# Reading a minibinder interface on an AraC/XylS-type protein

The target, an HTH araC/xylS-type domain-containing protein from Atopobiaceae: MPGREEVARRAREVLLADLSRHPTIPELARACGTSPTVLKEAFREEFGMPVYQWARRRRMIAAARLLARTDLPVADVARALGYANASKFARAFASCLRMSPTAFRERYRPRAGAGLPRS

The starting design, a 90-residue helical minibinder: MSRLERLMMDAYFYYHVDKDTKPDDVIELLKRTKEVLEEKIKTSEDPEKYKKLYKLTDKLLKKLESGDYDKLLDEEFEKVYEEFKKELEQ

At the outset, binder helix 1 lies across a hydrophobic face formed by target Ile61, Leu97, Phe104 and Tyr108. Helix 2 touches Leu116 in the target's C-terminal tail, while helix 4 presents glutamates to target Arg12, Arg57 and Arg58.

All structures and binding outcomes here come from computation, and none has been measured. Each round mutates the working design, the best binder so far, and is compared with it.

## Helices 1 and 2 and their target partners

Round 1 combines D10E and H16E. Binder Asp10 forms a salt bridge with target Arg107 and both hydrogen-bonds to and rests against Tyr108. Binder His16 lies on target Ile61, with a backbone hydrogen bond to Arg65. Predicted affinity is far lower, and no reliable pose emerges. The longer acid may overshoot its partners, or a charge may be unwelcome beside Ile61.

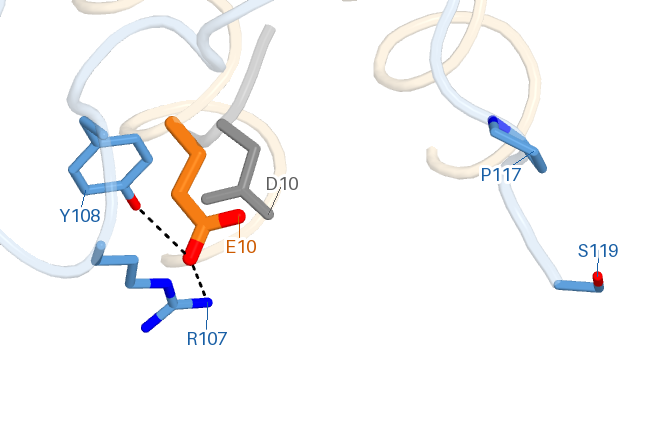
D10E near target Arg107 and Tyr108, with the old side chain gray, the new one orange and target residues blue. In every panel, a dashed line is a polar contact in that particular model; the text counts only contacts that most of the models share.

Round 2 makes H16V alone, replacing the ring that lies on target Ile61. The mutation is predicted to be neutral, so the starting design stays. Valine only grazes Ile61, but binder Met9 picks up target Phe104 and Val17 picks up Ala64, which may compensate.

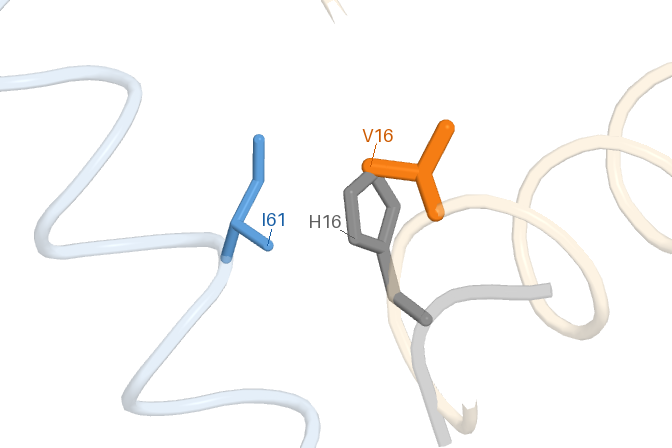
H16V beside target Ile61.

Round 3 tries L29I, where the binder's leucine touches target Leu116. Predicted affinity is essentially unchanged, and the mutation is not kept. Isoleucine makes no lasting target contact, suggesting that this particular touch on the tail contributes little.

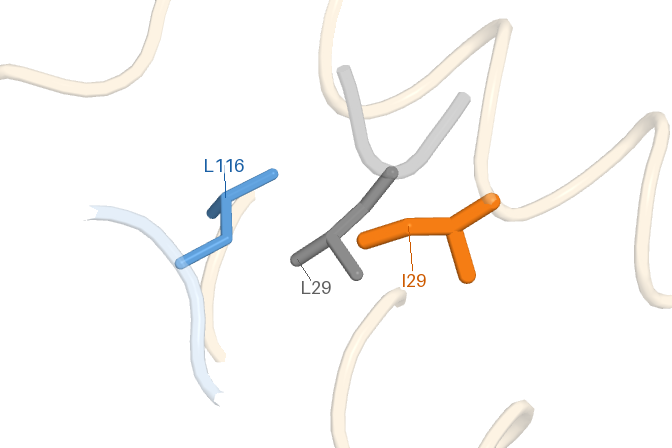
L29I near target Leu116.

## Along helices 1 and 4

Round 4 brings L7T, M9E, D25V and E75Y. Binder Leu7 has no regular partner, Met9 touches target Met99, and Asp25 touches Leu116. Binder Glu75 lies against target Phe47 and Arg12, pairing with the arginine's charge. The set is predicted to weaken binding and yields no dependable pose. Charging a hydrophobic contact at position 9 and removing a salt bridge are both plausible costs.

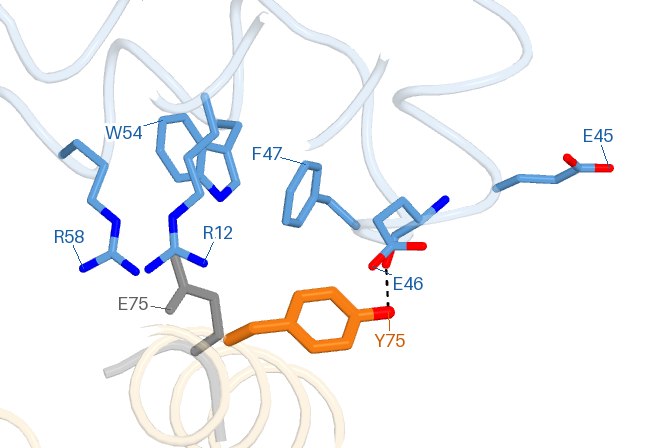
E75Y among target Arg12, Phe47, Trp54 and Arg58.

Round 5 pairs R6H with F13A. Binder Arg6 touches target Ser119, and Phe13 sits among target Ile61, Leu97, Phe104 and Tyr108. The variant scores below the working design, and its placement is uncertain. Alanine may be too small to cover this hydrophobic patch, although R6H could share the blame.

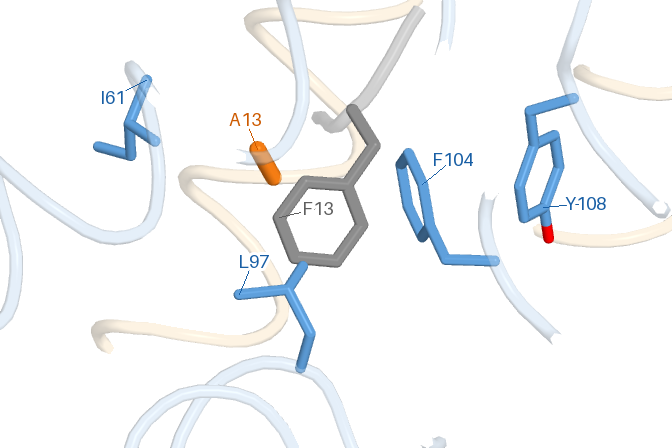
F13A facing target Ile61, Leu97, Phe104 and Tyr108.

In round 6 the mutations are D10I and D18Q. Binder Asp10 engages target Arg107 and Tyr108, whereas Asp18 only brushes Arg69. Predicted affinity is much lower, with no trustworthy pose. Isoleucine can form neither a salt bridge nor a side-chain hydrogen bond, making position 10 the likelier cause.

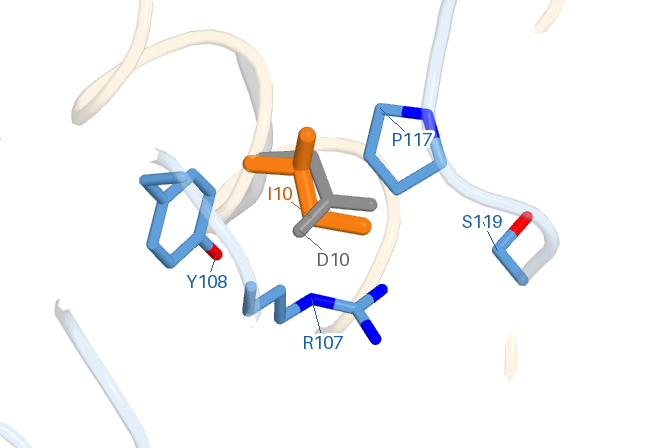
D10I near target Arg107 and Tyr108, with the variant laid onto the earlier design's pose.

Round 7 applies E78M and E82K. Both binder glutamates form salt bridges with target Arg57, and Glu78 also pairs with Arg58. The combination is predicted to be strongly deleterious, and the binder finds no clear position. Removing two negative charges and adding a positive one probably suits these arginines poorly.

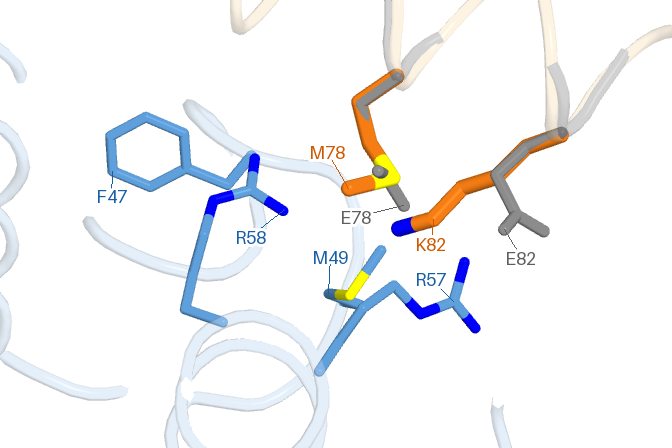
E78M and E82K near target Arg57 and Arg58, with the variant overlaid on the earlier design's pose.

Round 8 introduces Y12N, E28H, E75V and K85S. Binder Tyr12 rests on target Ile61, Glu28 on Leu116, and Glu75 on Arg12 and Phe47, while Lys85 sits near the like charge of Arg57. Predicted affinity is lower, and the pose is unresolved. Smaller side chains at 12 and 75 may give up useful surface, outweighing any relief from removing the lysine.

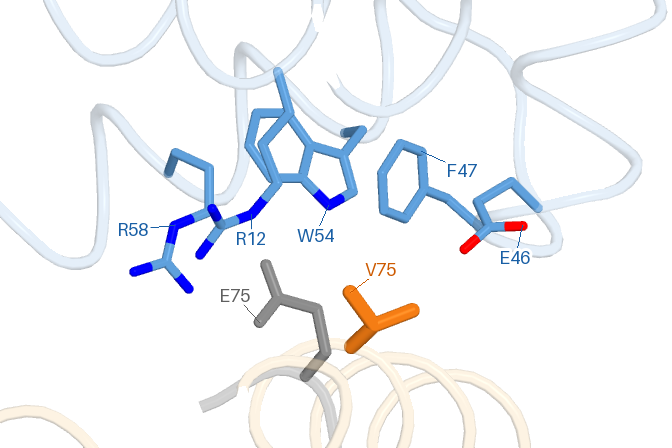
E75V near target Arg12, Phe47 and Trp54.

Round 9 makes D10K, D25G, E75P and E82Q. Binder Asp10, Glu75 and Glu82 pair with target Arg107, Arg12 and Arg57, respectively, and Asp25 touches Leu116. This variant scores far below the working design and lacks a reliable pose. Lysine would repel Arg107, the other acids lose their charge, and glycine and proline tend to destabilize helices, so many explanations fit.

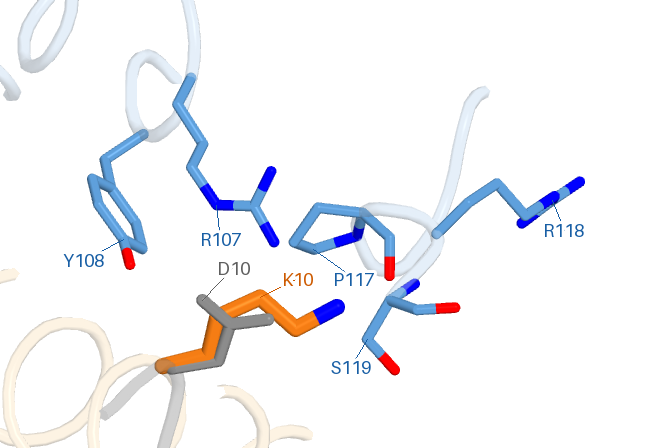
D10K near target Arg107 and Tyr108, with the variant superimposed on the earlier design's pose.

## Around target Arg57 and its neighbors

Round 10 makes E78D, shortening the binder acid that bridges target Arg57 and Arg58. Predicted affinity is far higher, and this becomes the working design. Asp78 keeps the salt bridge to Arg58 and still lies against Arg57, though without pairing with it. Binder Tyr12 now hydrogen-bonds to Arg57, and Val17 gains target Ala64 and Phe104. The shorter acid may leave Arg57 free to meet the tyrosine and let helix 1 settle more closely.

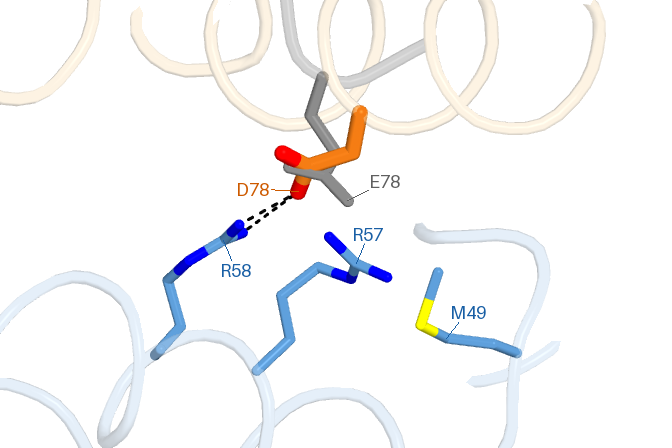
E78D beside target Met49, Arg57 and Arg58.

Round 11 combines M9Q, Y14N, K19Y and D78E. In the working design, binder Met9 touches target Met99 and Arg107, Tyr14 lies on Tyr108 and Pro117, Lys19 is near Arg65, and Asp78 pairs with Arg58. Together the mutations are predicted to weaken binding. Gln9 and Asn14 make only glancing contact, and Tyr19 finds no steady partner. Glu78 bridges both arginines again while binder Tyr12 loses its hydrogen bond, consistent with competition for target Arg57.

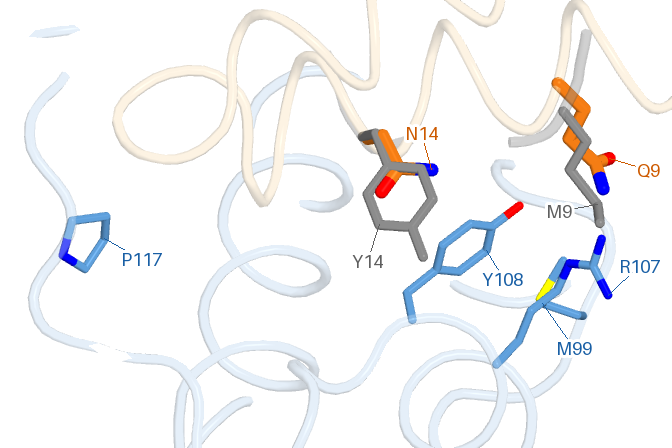
M9Q and Y14N near target Met99, Arg107, Tyr108 and Pro117.

Round 12 tests H16F, at the binder histidine that rests on target Ile61 and bonds through the backbone to Arg65. It scores below the working design. Phenylalanine keeps those same contacts, so they do not explain the drop.

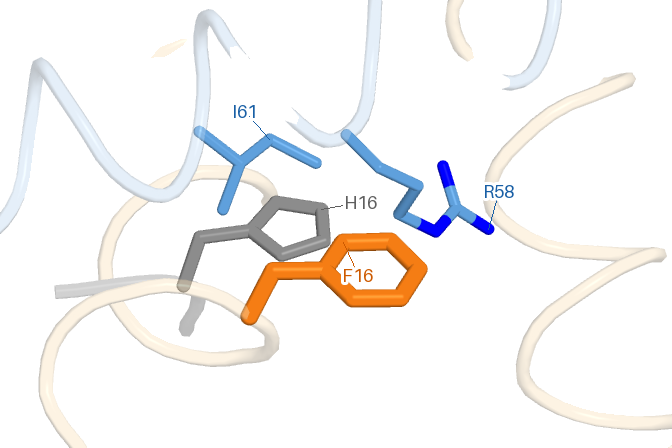
H16F near target Arg58 and Ile61.

Round 13 makes D78Q, replacing the binder aspartate that lies against target Arg57 and pairs with Arg58. The mutation is predicted to weaken binding severely. Glutamine merely skims these arginines and Met49, and the contacts that binder Tyr12 and Val17 gained in round 10 disappear. Taken with the glutamate comparison, this suggests that both negative charge and short reach matter here.

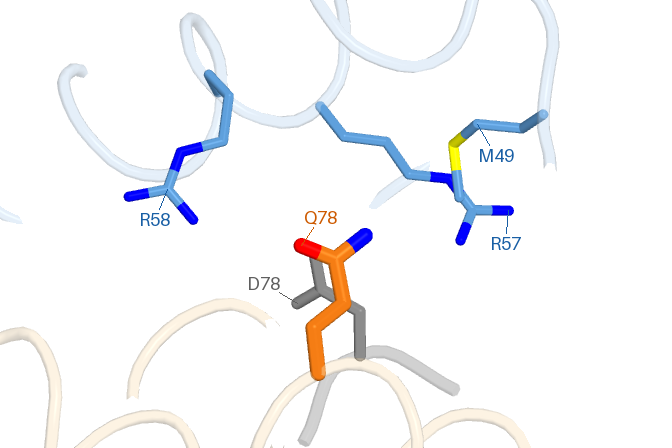
D78Q beside target Met49, Arg57 and Arg58.

Round 14 brings Y12F, F13M, D25E and K71F. Binder Tyr12 bonds to target Arg57 and touches Ile61, while Phe13 contacts Leu97, Phe104 and Tyr108. Binder Asp25 touches target Leu116, and Lys71 has a backbone hydrogen bond to Arg12. Predicted affinity is lower. Met13 retains the old partners and Phe71 lies on target Arg9 and Arg12, but Glu25 leaves the tail. Phe12 stays on Ile61 without the hydroxyl needed to bond to Arg57, one plausible cost among several.

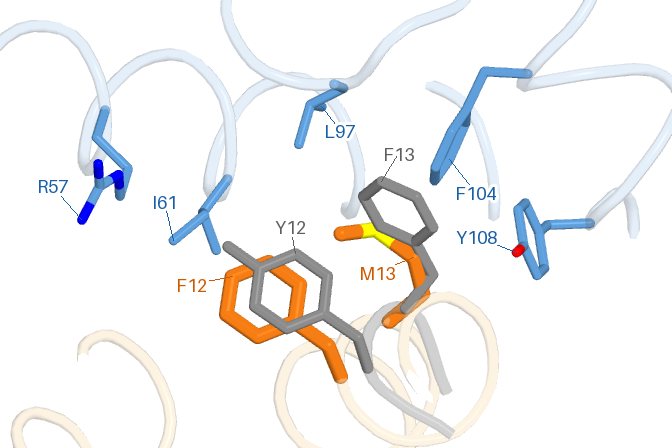
F13M and Y12F against target Arg57, Ile61, Leu97, Phe104 and Tyr108.

## The hydrophobic face and its charged rim

Round 15 joins H16F with K85F. Binder His16 lies on target Ile61, and Lys85 touches Arg98 while sitting close to the positive charges of both Arg98 and Arg57. The pair is predicted to be beneficial and is carried forward. Phe16 keeps the histidine's contacts, and Phe85 rests on Arg98 without repulsion. The pose shifts, bringing binder Tyr12 onto target Leu97 and moving Phe13 off Leu97 and onto Ala68. Since H16F alone scores lower on the same background, K85F appears to supply the gain, though the two may cooperate.

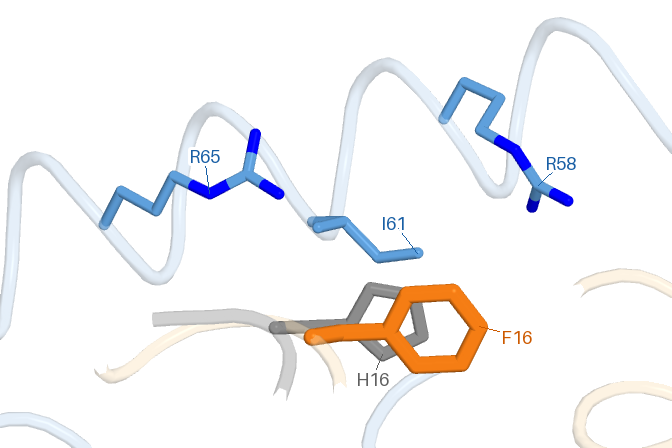
H16F near target Arg58, Ile61 and Arg65.

Round 16 applies F13V, D18Y, K71E and E75W. Binder Phe13 now touches target Ala68, Phe104 and Tyr108, and Asp18 pairs with Arg69. Binder Lys71 pairs with target Glu5 and Glu46 but lies near Arg9. Binder Glu75 contacts target Phe47, Met49 and Trp54, with a hydrogen bond to Trp54 and a salt bridge to Arg58.

The set is predicted to strengthen binding and becomes the working design. Val13 still reaches target Phe104 and Tyr108, and Tyr18 touches Pro110 while bonding to the backbone of Tyr108. Binder Glu71 pairs with target Arg12, and Trp75 lies against Arg12, Phe47 and Trp54. A broad ring with an acid nearby plausibly suits this aromatic and basic patch, but no mutation can be credited individually.

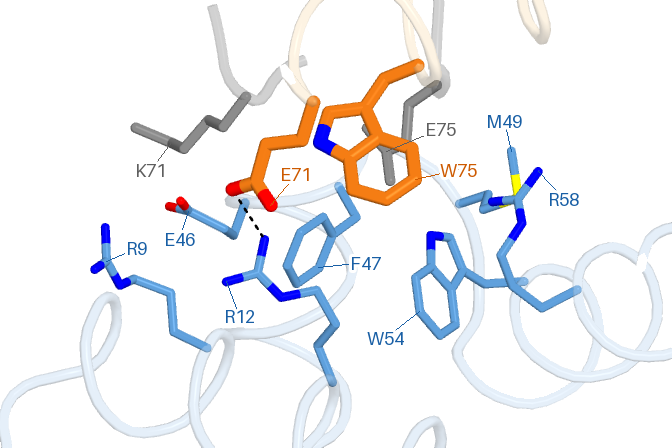
E75W and K71E near target Arg9, Arg12, Glu46, Phe47 and Trp54.

Round 17 makes M9D, Y18M, D25L and Y81K. Binder Met9 touches target Leu97 and Arg98, Tyr18 engages Tyr108 and Pro110, Asp25 touches Leu116, and Tyr81 bonds to the backbone of Cys96. Predicted affinity is far lower. Asp9 pairs with Arg98 but leaves Leu97, Met18 touches Tyr108 without the hydrogen bond, and Leu25 stays on Leu116. Lys81 keeps the backbone bond but puts a positive charge near Arg57. Repulsion and lost packing probably outweigh the new salt bridge.

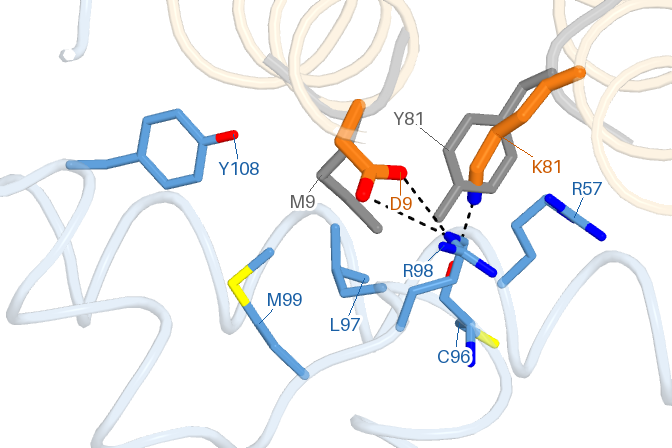
Y81K and M9D near target Arg57, Cys96, Leu97 and Arg98.

Round 18 combines E71D, Y81Q, E82L and F85W. Binder Glu71 pairs with target Arg12, Tyr81 bonds to the Cys96 backbone, Glu82 pairs with Arg57, and Phe85 rests on Arg98. The outcome is predicted to be neutral, and the working design stands. Asp71 keeps its salt bridge, and Trp85 touches both Arg98 and Cys96. Leu82 lies against Arg57, which now bonds to binder Gln81 and pairs with Asp78, perhaps making up for the missing glutamate.

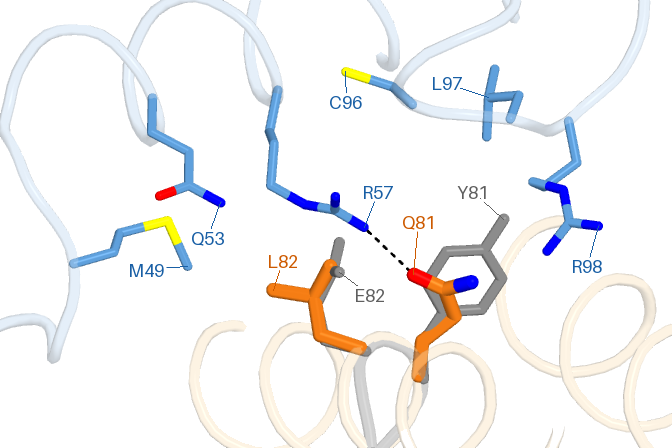
E82L and Y81Q near target Arg57, Cys96 and Arg98.

Round 19 tries E82W, replacing the binder glutamate that touches and pairs with target Arg57. It scores below the working design. Tryptophan contacts Arg57 and Cys96, and the arginine pairs with binder Asp78 while losing its hydrogen bond to Tyr12. Because leucine is tolerated in round 18, albeit with other changes, the bulky ring may be disturbing Arg57 beyond simply removing its partner.

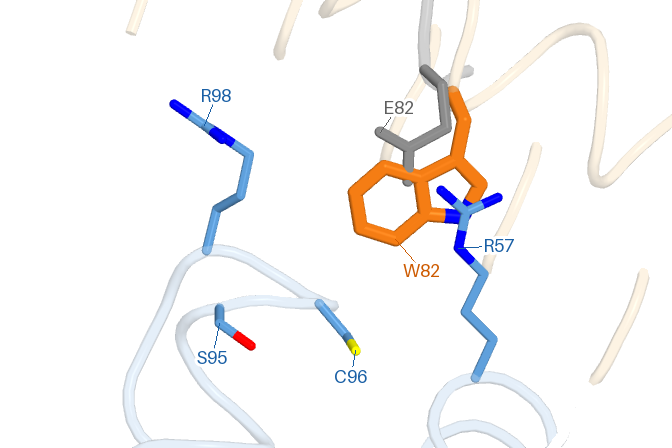
E82W near target Arg57, Cys96 and Arg98.

## The interface as a whole

The best design overall is that of round 16: MSRLERLMMDAYVYYFVYKDTKPDDVIELLKRTKEVLEEKIKTSEDPEKYKKLYKLTDKLLKKLESGDYDELLDWEFDKVYEEFFKELEQ

It carries F13V, H16F, D18Y, K71E, E75W, E78D and K85F. Its interface is confidently modelled, and its predicted affinity is far higher than that of the starting design.

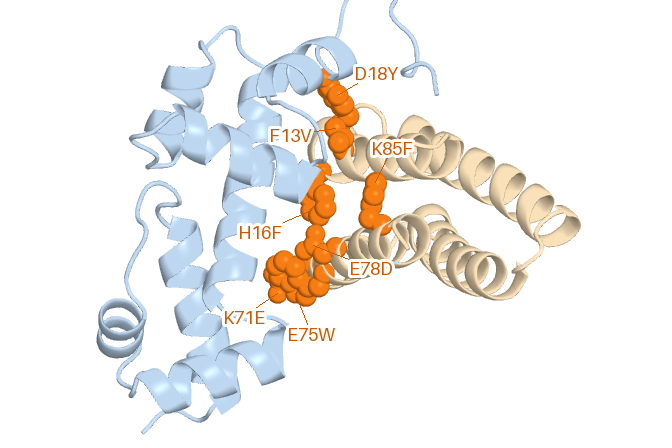
The final complex, with the target pale blue, the binder pale orange and side chains that differ from the start as orange spheres.

The predictions favor a hydrophobic center bordered by carefully placed acids. The clearest preference is for aspartate at binder position 78, facing target Arg58. Binder Tyr12 and Glu82 engage the neighboring Arg57, and every variant seen to lose the tyrosine's hydrogen bond scores lower. Asp10 also looks worth keeping against target Arg107 and Tyr108: all its replacements fare far worse in the predictions, though none is tested alone.

On helix 1, the modelled interface favors nonpolar side chains at 9, 13, 16 and 17, covering target Ile61, Ala64, Leu97, Phe104 and Tyr108. Valine can suffice at 13, and phenylalanine at 16 is favored only alongside K85F. Rings at binder 14 and 85 cover target Pro117 and Arg98, respectively. Tyr18, Glu71 and Trp75 fit the edges of the site, but are supported only as a group with Val13.

The predictions argue against positive charge at binder 10, 81, 82 and 85, all near target arginines. They also disfavor a longer or neutral side chain at 78, tryptophan at 82, and polar replacements for Met9, although the evidence on lysines and on Met9 comes from combined mutations.